The binder covers a surface of the DUF4367 domain-containing protein from Bacillus that is formed by several β-strands and neighbouring loops, where aromatic and aliphatic side chains lie among acidic and basic ones. Every structure here is a prediction, and every statement about binding is deduced from those predictions without any measurement.

Target sequence: MKFIRTFMLLGALLSLILYTSPSFARTESNKGILLSEVKKKAEFKVLTPQEFLGNWSLVIKPYPSERSSKIDKIRLTYVDKSLKDYMMLGIEQRKADTSLLENRGEVVKIKNSKGLFEAWEGGSPKGGILRWVQSGTYIEMHSSKLTKKEMLGLAQSMQ

Starting design: MDEAFFEEDLNEKPDVEELKKKYGNKVRVTRNKKKKGYILYGYDLDKEQLKKLKEYIKRYKRK

Predicted complex (target, then binder):
Amino acid sequence: MKFIRTFMLLGALLSLILYTSPSFARTESNKGILLSEVKKKAEFKVLTPQEFLGNWSLVIKPYPSERSSKIDKIRLTYVDKSLKDYMMLGIEQRKADTSLLENRGEVVKIKNSKGLFEAWEGGSPKGGILRWVQSGTYIEMHSSKLTKKEMLGLAQSMQ
Amino acid sequence: MDEAFFEEDLNEKPDVEELKKKYGNKVRVTRNKKKKGYILYGYDLDKEQLKKLKEYIKRYKRK
């Protein structure tokens, strides 16, 4: 009985192994440049969804390039590996400026911000393109697999 | 390359099913309700894809 309590210190190490496996693998994995490096180099606040609808991998493309000391635009692509890396969600971000959110699409609310949503043409495609400004960052989110409601939920989760 | 995002105003509706077949989910179209036109968006297109797309859409930009 008592040796089981001492063994619990070793069990704590084993539980760390169990703790590290499922939760982190479900949301995203980075390819190429690290998200933390992009956040350091970007000339704007980089925002990411905090909730996901599946086990997606993240592909990050910085602009002008991965080698640049400064990044003025990024593209986050979330792919579903089980669907041959099908793009589930695309998010492009850059520094917001005095350039207008051109009044295209339906006005929607994202937290305390005004967003603009445009549905795809083509009969039955889900989703569309969603544009807004948050924390000085201009954001364009798009998907043909997620519904408008699902896209808005992801947008609400952006931090 | 420089093809992370391509956006172009169109005066006429392109063949969305043809674009879907050619480019999959890399090319999308929305309706510009304000101007009775359309907007074409392109994502992650390489140089050859972008060149072909720009040629394809010329007939939908005529006006």
């Amino acid at each position: 009985m008592k040796f089981i309590r001492t063994f619990m210190l070793l069990g704590a190490l084993l539980s760390l192994i169990l703790y590290t496996s499922p939760s982190f693998a479900r949301t995203e994995s980075n390819k190429g440049i690290l998200l933390s490096e992009v956040k350091k180099k970007a000339e704007f606040k980089v925002l990411t969804p905090q909730e996901f609808l599946g086990n997606w991998s993240l592909v990050i493309k910085p602009y002008p390039s991965e080698r640049s000391s400064k990044i003025d635009k990024i593209r986050l692509t979330y792919v579903d590996k089980s669907l041959k890396d099908y793009m589930m969600l695309g998010i492009e971000q850059r520094k917001a400026d005095t350039s207008l959110l051109e009044n295209r699409g339906e006005v929607v609310k994202i937290k305390n911000s005004k967003g603009l949503f445009e549905a795809w043409e083509g009969g039955s495609p889900k989703g569309g393109i969603l544009r807004w400004v948050q924390s000085g960052t201009y954001i364009e989110m798009h998907s043909s697999k997620l519904t408008k409601k699902e896209m808005l939920g992801l947008a609400q989760s952006m931090q | 390359m420089d093809e992370a995002f391509f956006e172009e105003d169109l005066n006429e509706k392109p063949d969305v099913e043809e674009l879907k077949k050619k480019y999959g989910n890399k090319v999308r179209v929305t309706r510009n309700k304000k101007k009775k036109g359309y907007i074409l968006y392109g994502y992650d297109l390489d140089k050859e894809q972008l060149k072909k797309l720009k040629e394809y859409i010329k007939r939908y930009k005529r006006k």

The design is a 63-residue minibinder. Its first strand meets the target's E92, E140 and R104, its second runs beside E118, W120 and E121, and its third reaches I129, R75 and H142. All mutations are in the binder, and each variant is compared with the baseline, the best design up to that point.

K20V replaces a lysine in the binder's first helix that has no steady contact with the target. The mutation is predicted to be beneficial and enters the baseline. Valine makes no steady contact either, but binder N25 gains a hydrogen bond to the backbone of target M87, and binder R28 now rests against P125. The benefit is probably indirect.

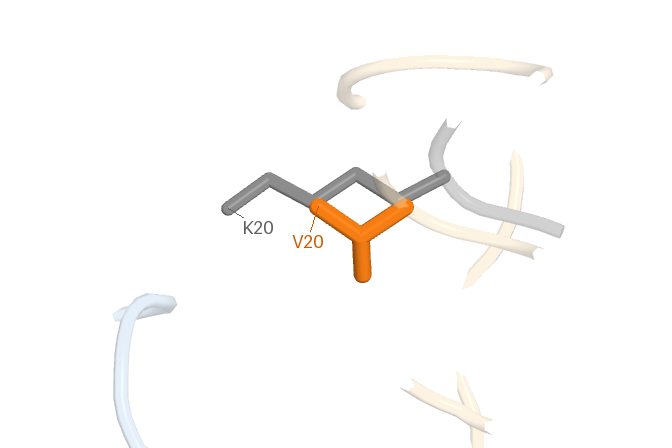
K20V, with no target residue near enough to draw; close-ups show old side chains in gray, new ones in orange and target residues in blue. Here and below, any dashes link polar atoms that lie close in one sampled model; the discussion ignores those that don't recur across predictions.

Y41F removes the hydroxyl from a third-strand tyrosine that hydrogen-bonds to target E118 and lies against W120 and I129. The change is predicted to be neutral and is not kept. Phenylalanine retains both nonpolar contacts, while E118 loses its hydrogen bonds to this position and to binder T30. The ring appears to matter more than the hydroxyl.

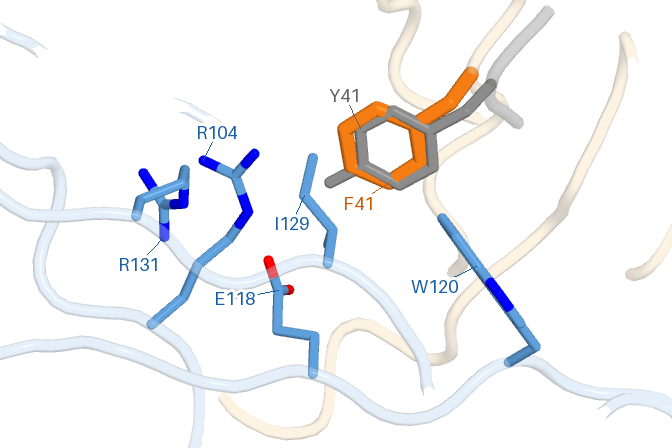
Y41F with target R104, E118, W120, I129 and R131.

R28W/V29L alters adjacent residues in the second strand. R28 touches target W120 and P125 and hydrogen-bonds to S144, while V29 touches E121 and pairs with its backbone. Predicted affinity decreases sharply, and the binder cannot be placed reliably. A rigid indole may fit poorly beside W120, although the two mutations cannot be separated here.

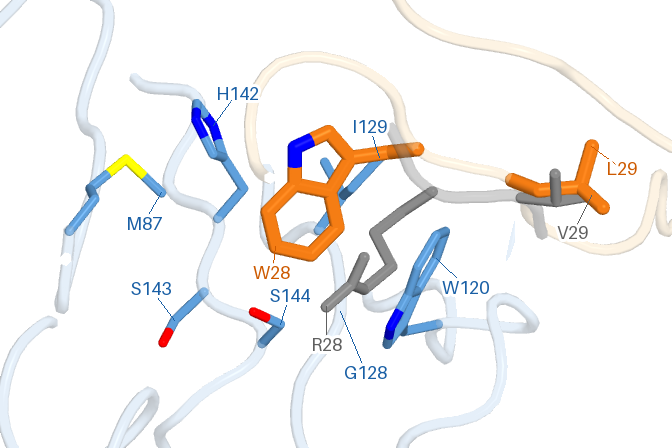
R28W/V29L with target M87, W120, G128, I129 and H142 to S144.

D2L/I39A combines a loop aspartate that grazes target Y63 with a third-strand isoleucine that leans on R104. The modelled interaction gets weaker. L2 only brushes K61, A39 has no steady partner, and the binder's N25 and Y43 lose touch with Y86 and W120, respectively. A new salt bridge from binder D9 to R104 apparently fails to compensate, but neither mutation is tested alone.

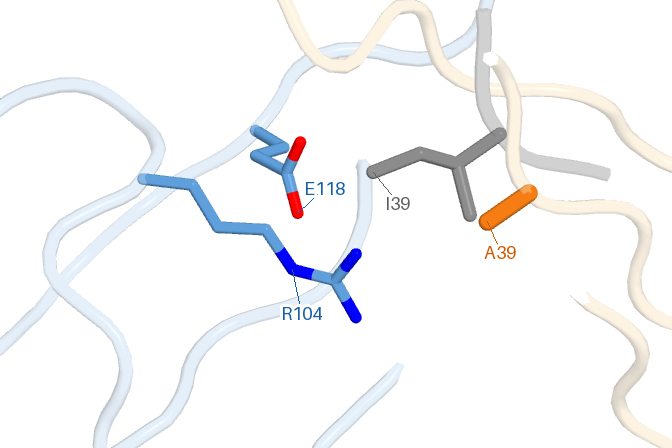
I39A with target R104 and E118.

In T30I, the residue replaced is a second-strand threonine that hydrogen-bonds to target E118 and nestles against both it and W120. The mutation is predicted to be strongly deleterious, leaving no dependable model of the complex. Isoleucine is larger and wholly nonpolar, which plausibly suits a close position beside a carboxylate badly.

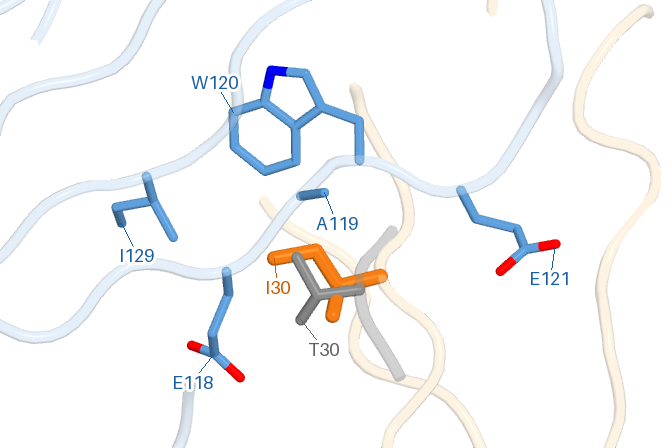
T30I with target E118 to E121 and I129.

V16I/Y43R changes a helix valine touching target E121 and a third-strand tyrosine touching R75, W120 and H142. Predicted affinity is about the same, so the baseline stands. I16 still meets E121, and R43 hydrogen-bonds to H142 but brings its positive charge near R75. Binder K13 loses its salt bridge to E121, and N25 its contacts with Y86 and M87. Gains and losses may roughly cancel.

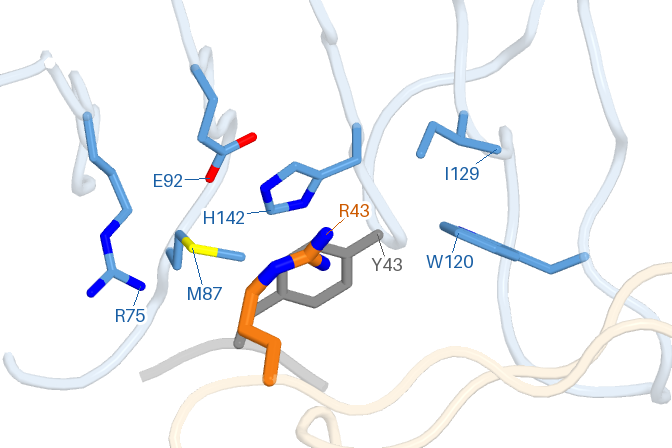
Y43R with target R75, M87, E92, W120, I129 and H142.

V29W enlarges the valine that pairs with the backbone of target E121. The predicted effect is neutral. Tryptophan preserves the pairing and the contact, although binder K13 and V16 disengage from E121. Tolerance of such bulk suggests that this position works mainly through its main chain.

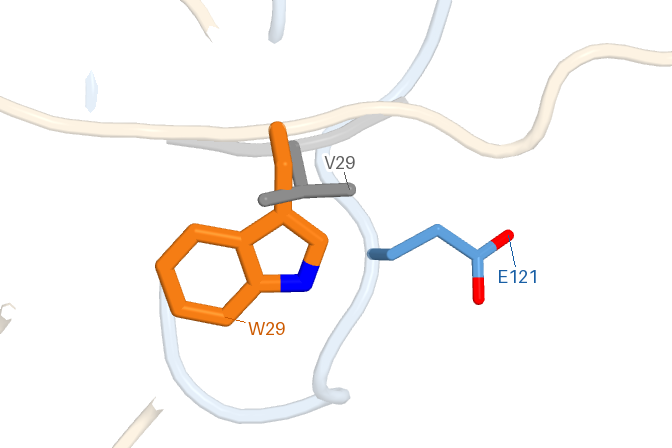
V29W with target E121.

T30V puts a methyl group in place of the threonine hydroxyl that bonds to target E118. This is predicted to diminish binding, though less severely than T30I. Valine still touches E118 and W120, but the hydrogen bond is gone and binder Y43 loses contact with W120. Since valine and threonine are nearly identical in shape, the result points to a preference for polarity here, with extra bulk a further liability.

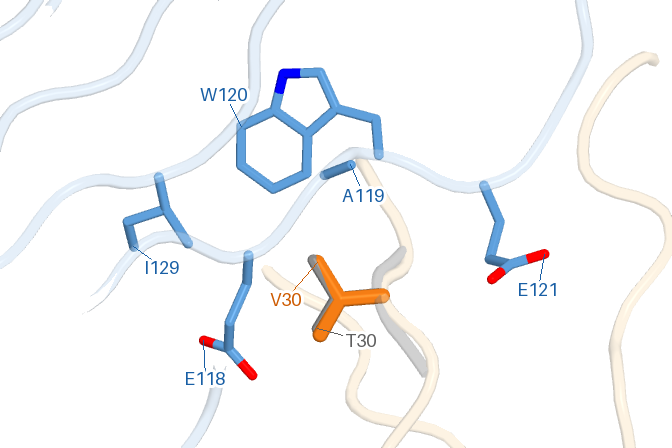
T30V with target E118 to E121 and I129.

R31D reverses the charge of a second-strand arginine that lies against target E121. The variant is expected to be a much weaker binder, and its placement is uncertain. Repulsion is the likely cause, as the aspartate would sit beside the acidic E121, with E118 also nearby.

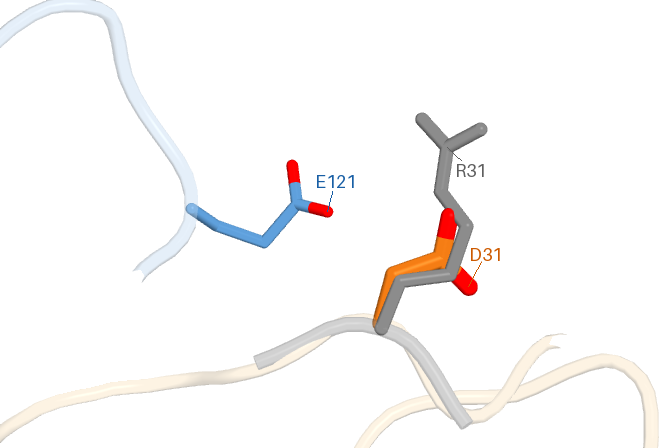
R31D with target E121.

Y43L substitutes an aliphatic side chain for the ring that spans target R75, W120 and H142. Predicted affinity decreases. Leucine reaches W120 and H142 but not R75, the adjacent binder D44 loses its salt bridge to R75, and V16 leaves E121. A shorter, branched side chain may fill this site less well.

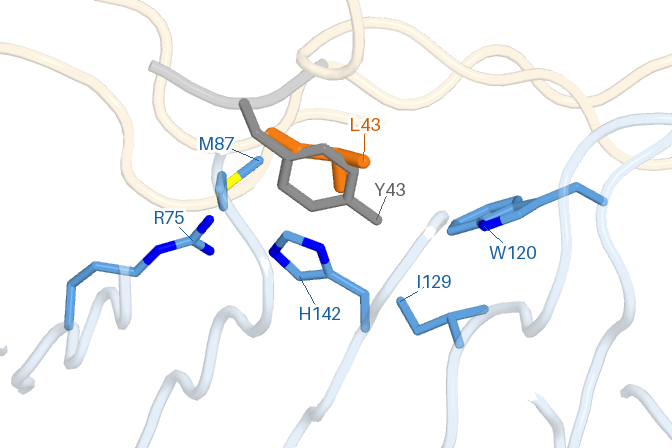
Y43L with target R75, M87, W120, I129 and H142.

F5Y/R28E modifies the first-strand phenylalanine resting on target E92 and E140, together with the arginine that meets W120, P125 and S144. The modelled interaction gets far weaker, and no trustworthy arrangement emerges. The added hydroxyl or the reversed charge could be responsible, and this pair alone cannot distinguish them.

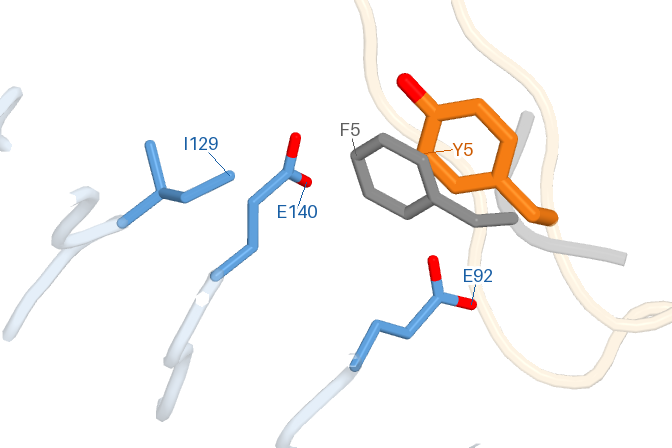
F5Y, laid onto the earlier design's pose, with target E92, I129 and E140.

K34S shortens a loop lysine that only skims target N103. The modelled interaction is essentially unchanged, and the mutation is set aside. Serine has no steady contact, consistent with a peripheral position that contributes little.

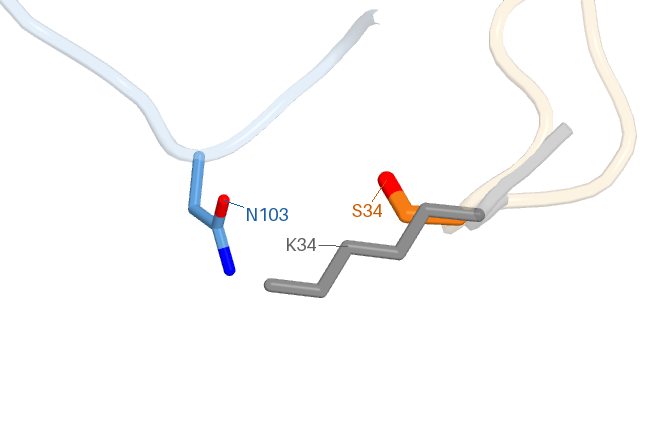
K34S with target N103.

R28E now appears alone, replacing the arginine beside target W120, P125 and S144. It is predicted to diminish binding greatly, again without a reliable complex. This mutation is therefore sufficient to account for the F5Y/R28E result, leaving the effect of F5Y unknown. A carboxylate may be unwelcome in this partly nonpolar site, on a strand that runs past target glutamates.

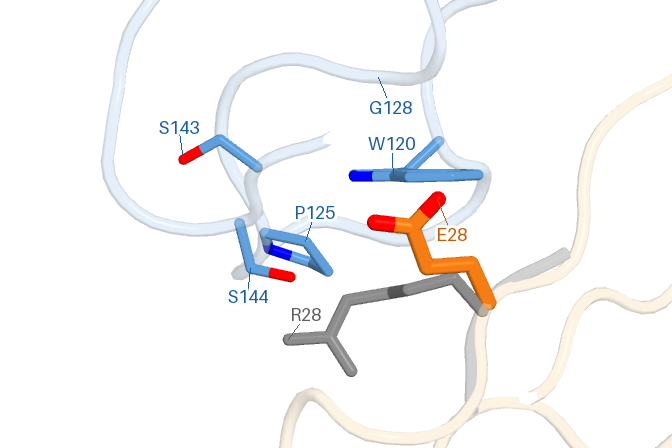
R28E, laid onto the earlier design's pose, with target W120, P125, G128, S143 and S144.

F5W/Y43F exchanges two aromatic residues, the first touching target E92 and E140, the second R75, W120 and H142. The pair is predicted to be neutral and is not adopted. W5 extends its reach to I129 and H142, while F43 keeps W120 and H142 but loses R75. Either both changes matter little or they offset each other.

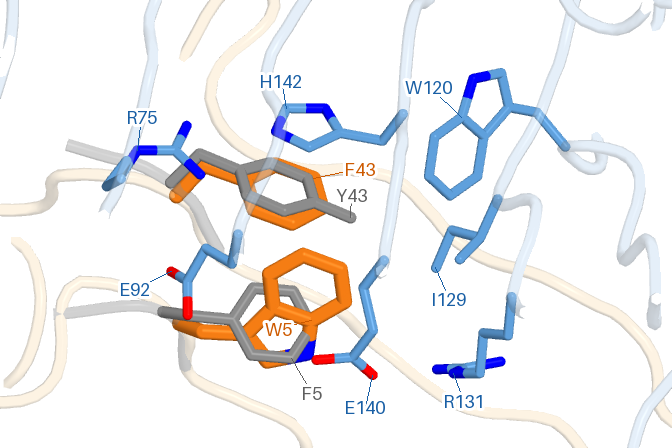
F5W/Y43F with target R75, E92, W120, I129, R131, E140 and H142.

V29F returns to the valine paired with target E121. Predicted affinity holds steady. The backbone hydrogen bond survives, although the residue's other contact with E121 is lost, as are those of binder K13 and V16. Like V29W, this implies that strand pairing matters more than the side chain.

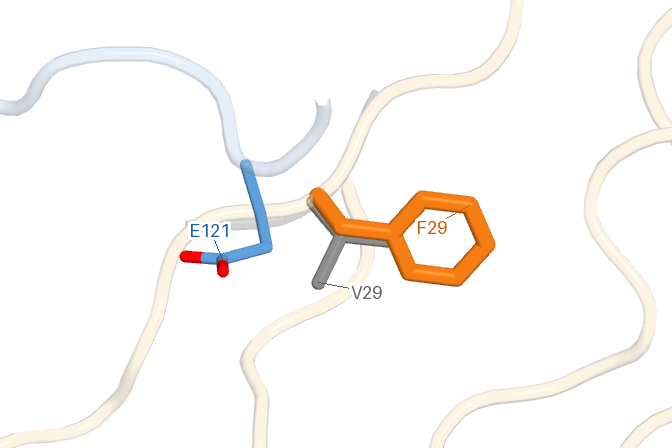
V29F with target E121.

Y41L replaces the tyrosine that bonds to target E118 and covers W120 and I129. The mutation is predicted to be highly deleterious, and the binder finds no well-defined position. Because phenylalanine is tolerated, the missing hydroxyl is an unlikely explanation. A flat aromatic face seems to be needed against W120 and I129.

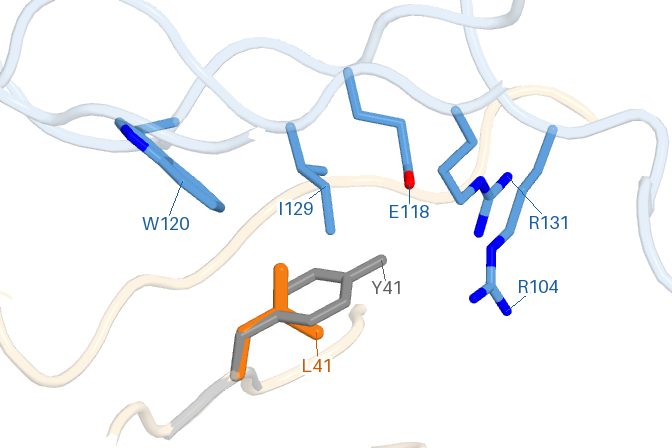
Y41L, laid onto the earlier design's pose, with target R104, E118, W120, I129 and R131.

F5H introduces an imidazole where the phenyl ring rests on target E92 and E140. It is predicted to boost binding greatly and joins K20V in the baseline. H5 hydrogen-bonds to E92, and binder A4 also comes to touch that glutamate, although T30 and Y41 lose their hydrogen bonds to E118. A compact ring that can donate a hydrogen bond probably suits this acidic patch better than a nonpolar one. The result also suggests that T30's value goes beyond a single bond.

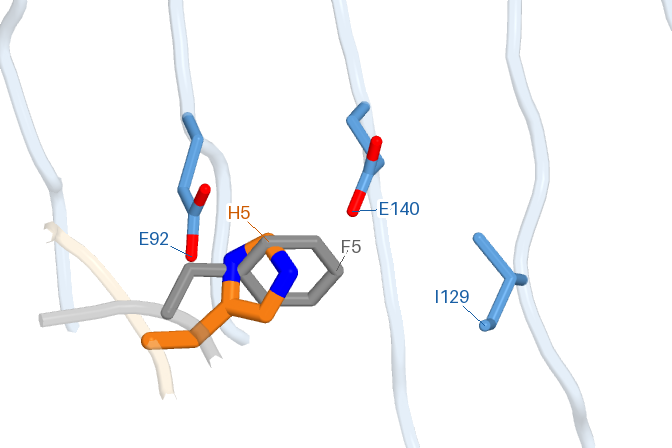
F5H with target E92, I129 and E140.

R31Q/Y43H alters an arginine that now only grazes target E118 and E121, and a tyrosine in contact with R75, M87, W120 and H142. The variant is expected to be a weaker binder. Q31 touches E121, while H43 retains only R75 and H142. Binder H5 and A4 both leave E92, and binder E7 approaches the like-charged E140. These shifts may outweigh a new salt bridge from binder D2 to K61 and the restored bond from T30 to E118, but neither mutation can be singled out.

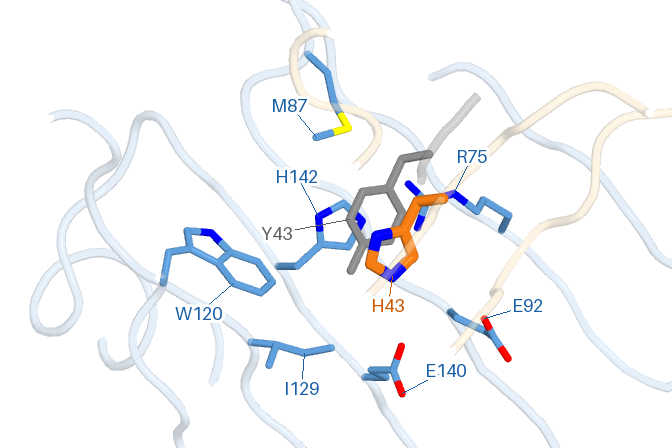
Y43H with target R75, M87, E92, W120, I129, E140 and H142.

N25G/R28G strips two side chains. The loop residue N25 touches target Y86 and M87 and bonds to the M87 backbone, while R28 lies against W120 and bonds to S144. Predicted affinity increases, and both mutations are kept. The glycines make only glancing contacts, and binder A4, H5 and Y43 lose some packing. However, binder D2 gains a salt bridge to K61, E17 bonds to the G123 backbone, and V20 meets P125. The pair may let the helix settle against this target loop. Since arginine proves dispensable here, the R28E result more likely reflects the glutamate introduced than the contacts removed.

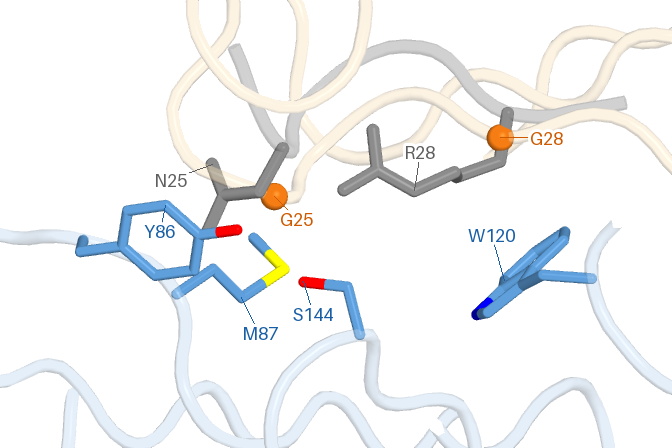
N25G/R28G with target Y86, M87, W120 and S144.

The best design overall carries F5H/K20V/N25G/R28G. It is expected to be a far stronger binder than the starting design, and its interface is modelled with confidence.

Final design: MDEAHFEEDLNEKPDVEELVKKYGGKVGVTRNKKKKGYILYGYDLDKEQLKKLKEYIKRYKRK

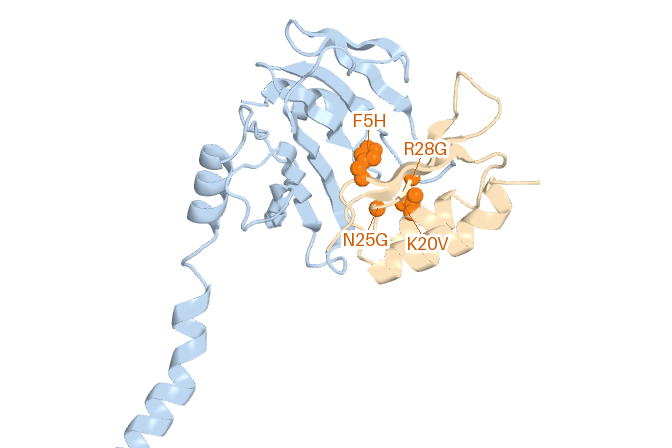
The whole final complex, with the target in pale blue, the binder in pale orange and side chains that differ from the start as orange spheres.

For this target, the predictions favor an interface centred on E118, W120, E121 and I129. Binder position 41 needs an aromatic ring against W120 and I129, with the hydroxyl optional. Position 30 prefers the small, polar threonine beside E118, and position 31 suits arginine, which forms a salt bridge with E121 in the final model. Position 29 supplies backbone pairing and accepts large aromatic side chains.

Around this centre, the predictions favor histidine at position 5 to bond with target E92, and tyrosine at 43 against R75 and H142, although phenylalanine and arginine there are tolerated in paired mutations. Binder D2, E7 and D44 offer acidic partners to target K61, R104 and R75. Valine at 20 and the glycine pair at 25 and 28 are also favored, probably for their effect on overall fit. The changes to avoid are acidic residues at 28 or 31, nonpolar branched residues at 30, and leucine in place of the rings at 41 or 43.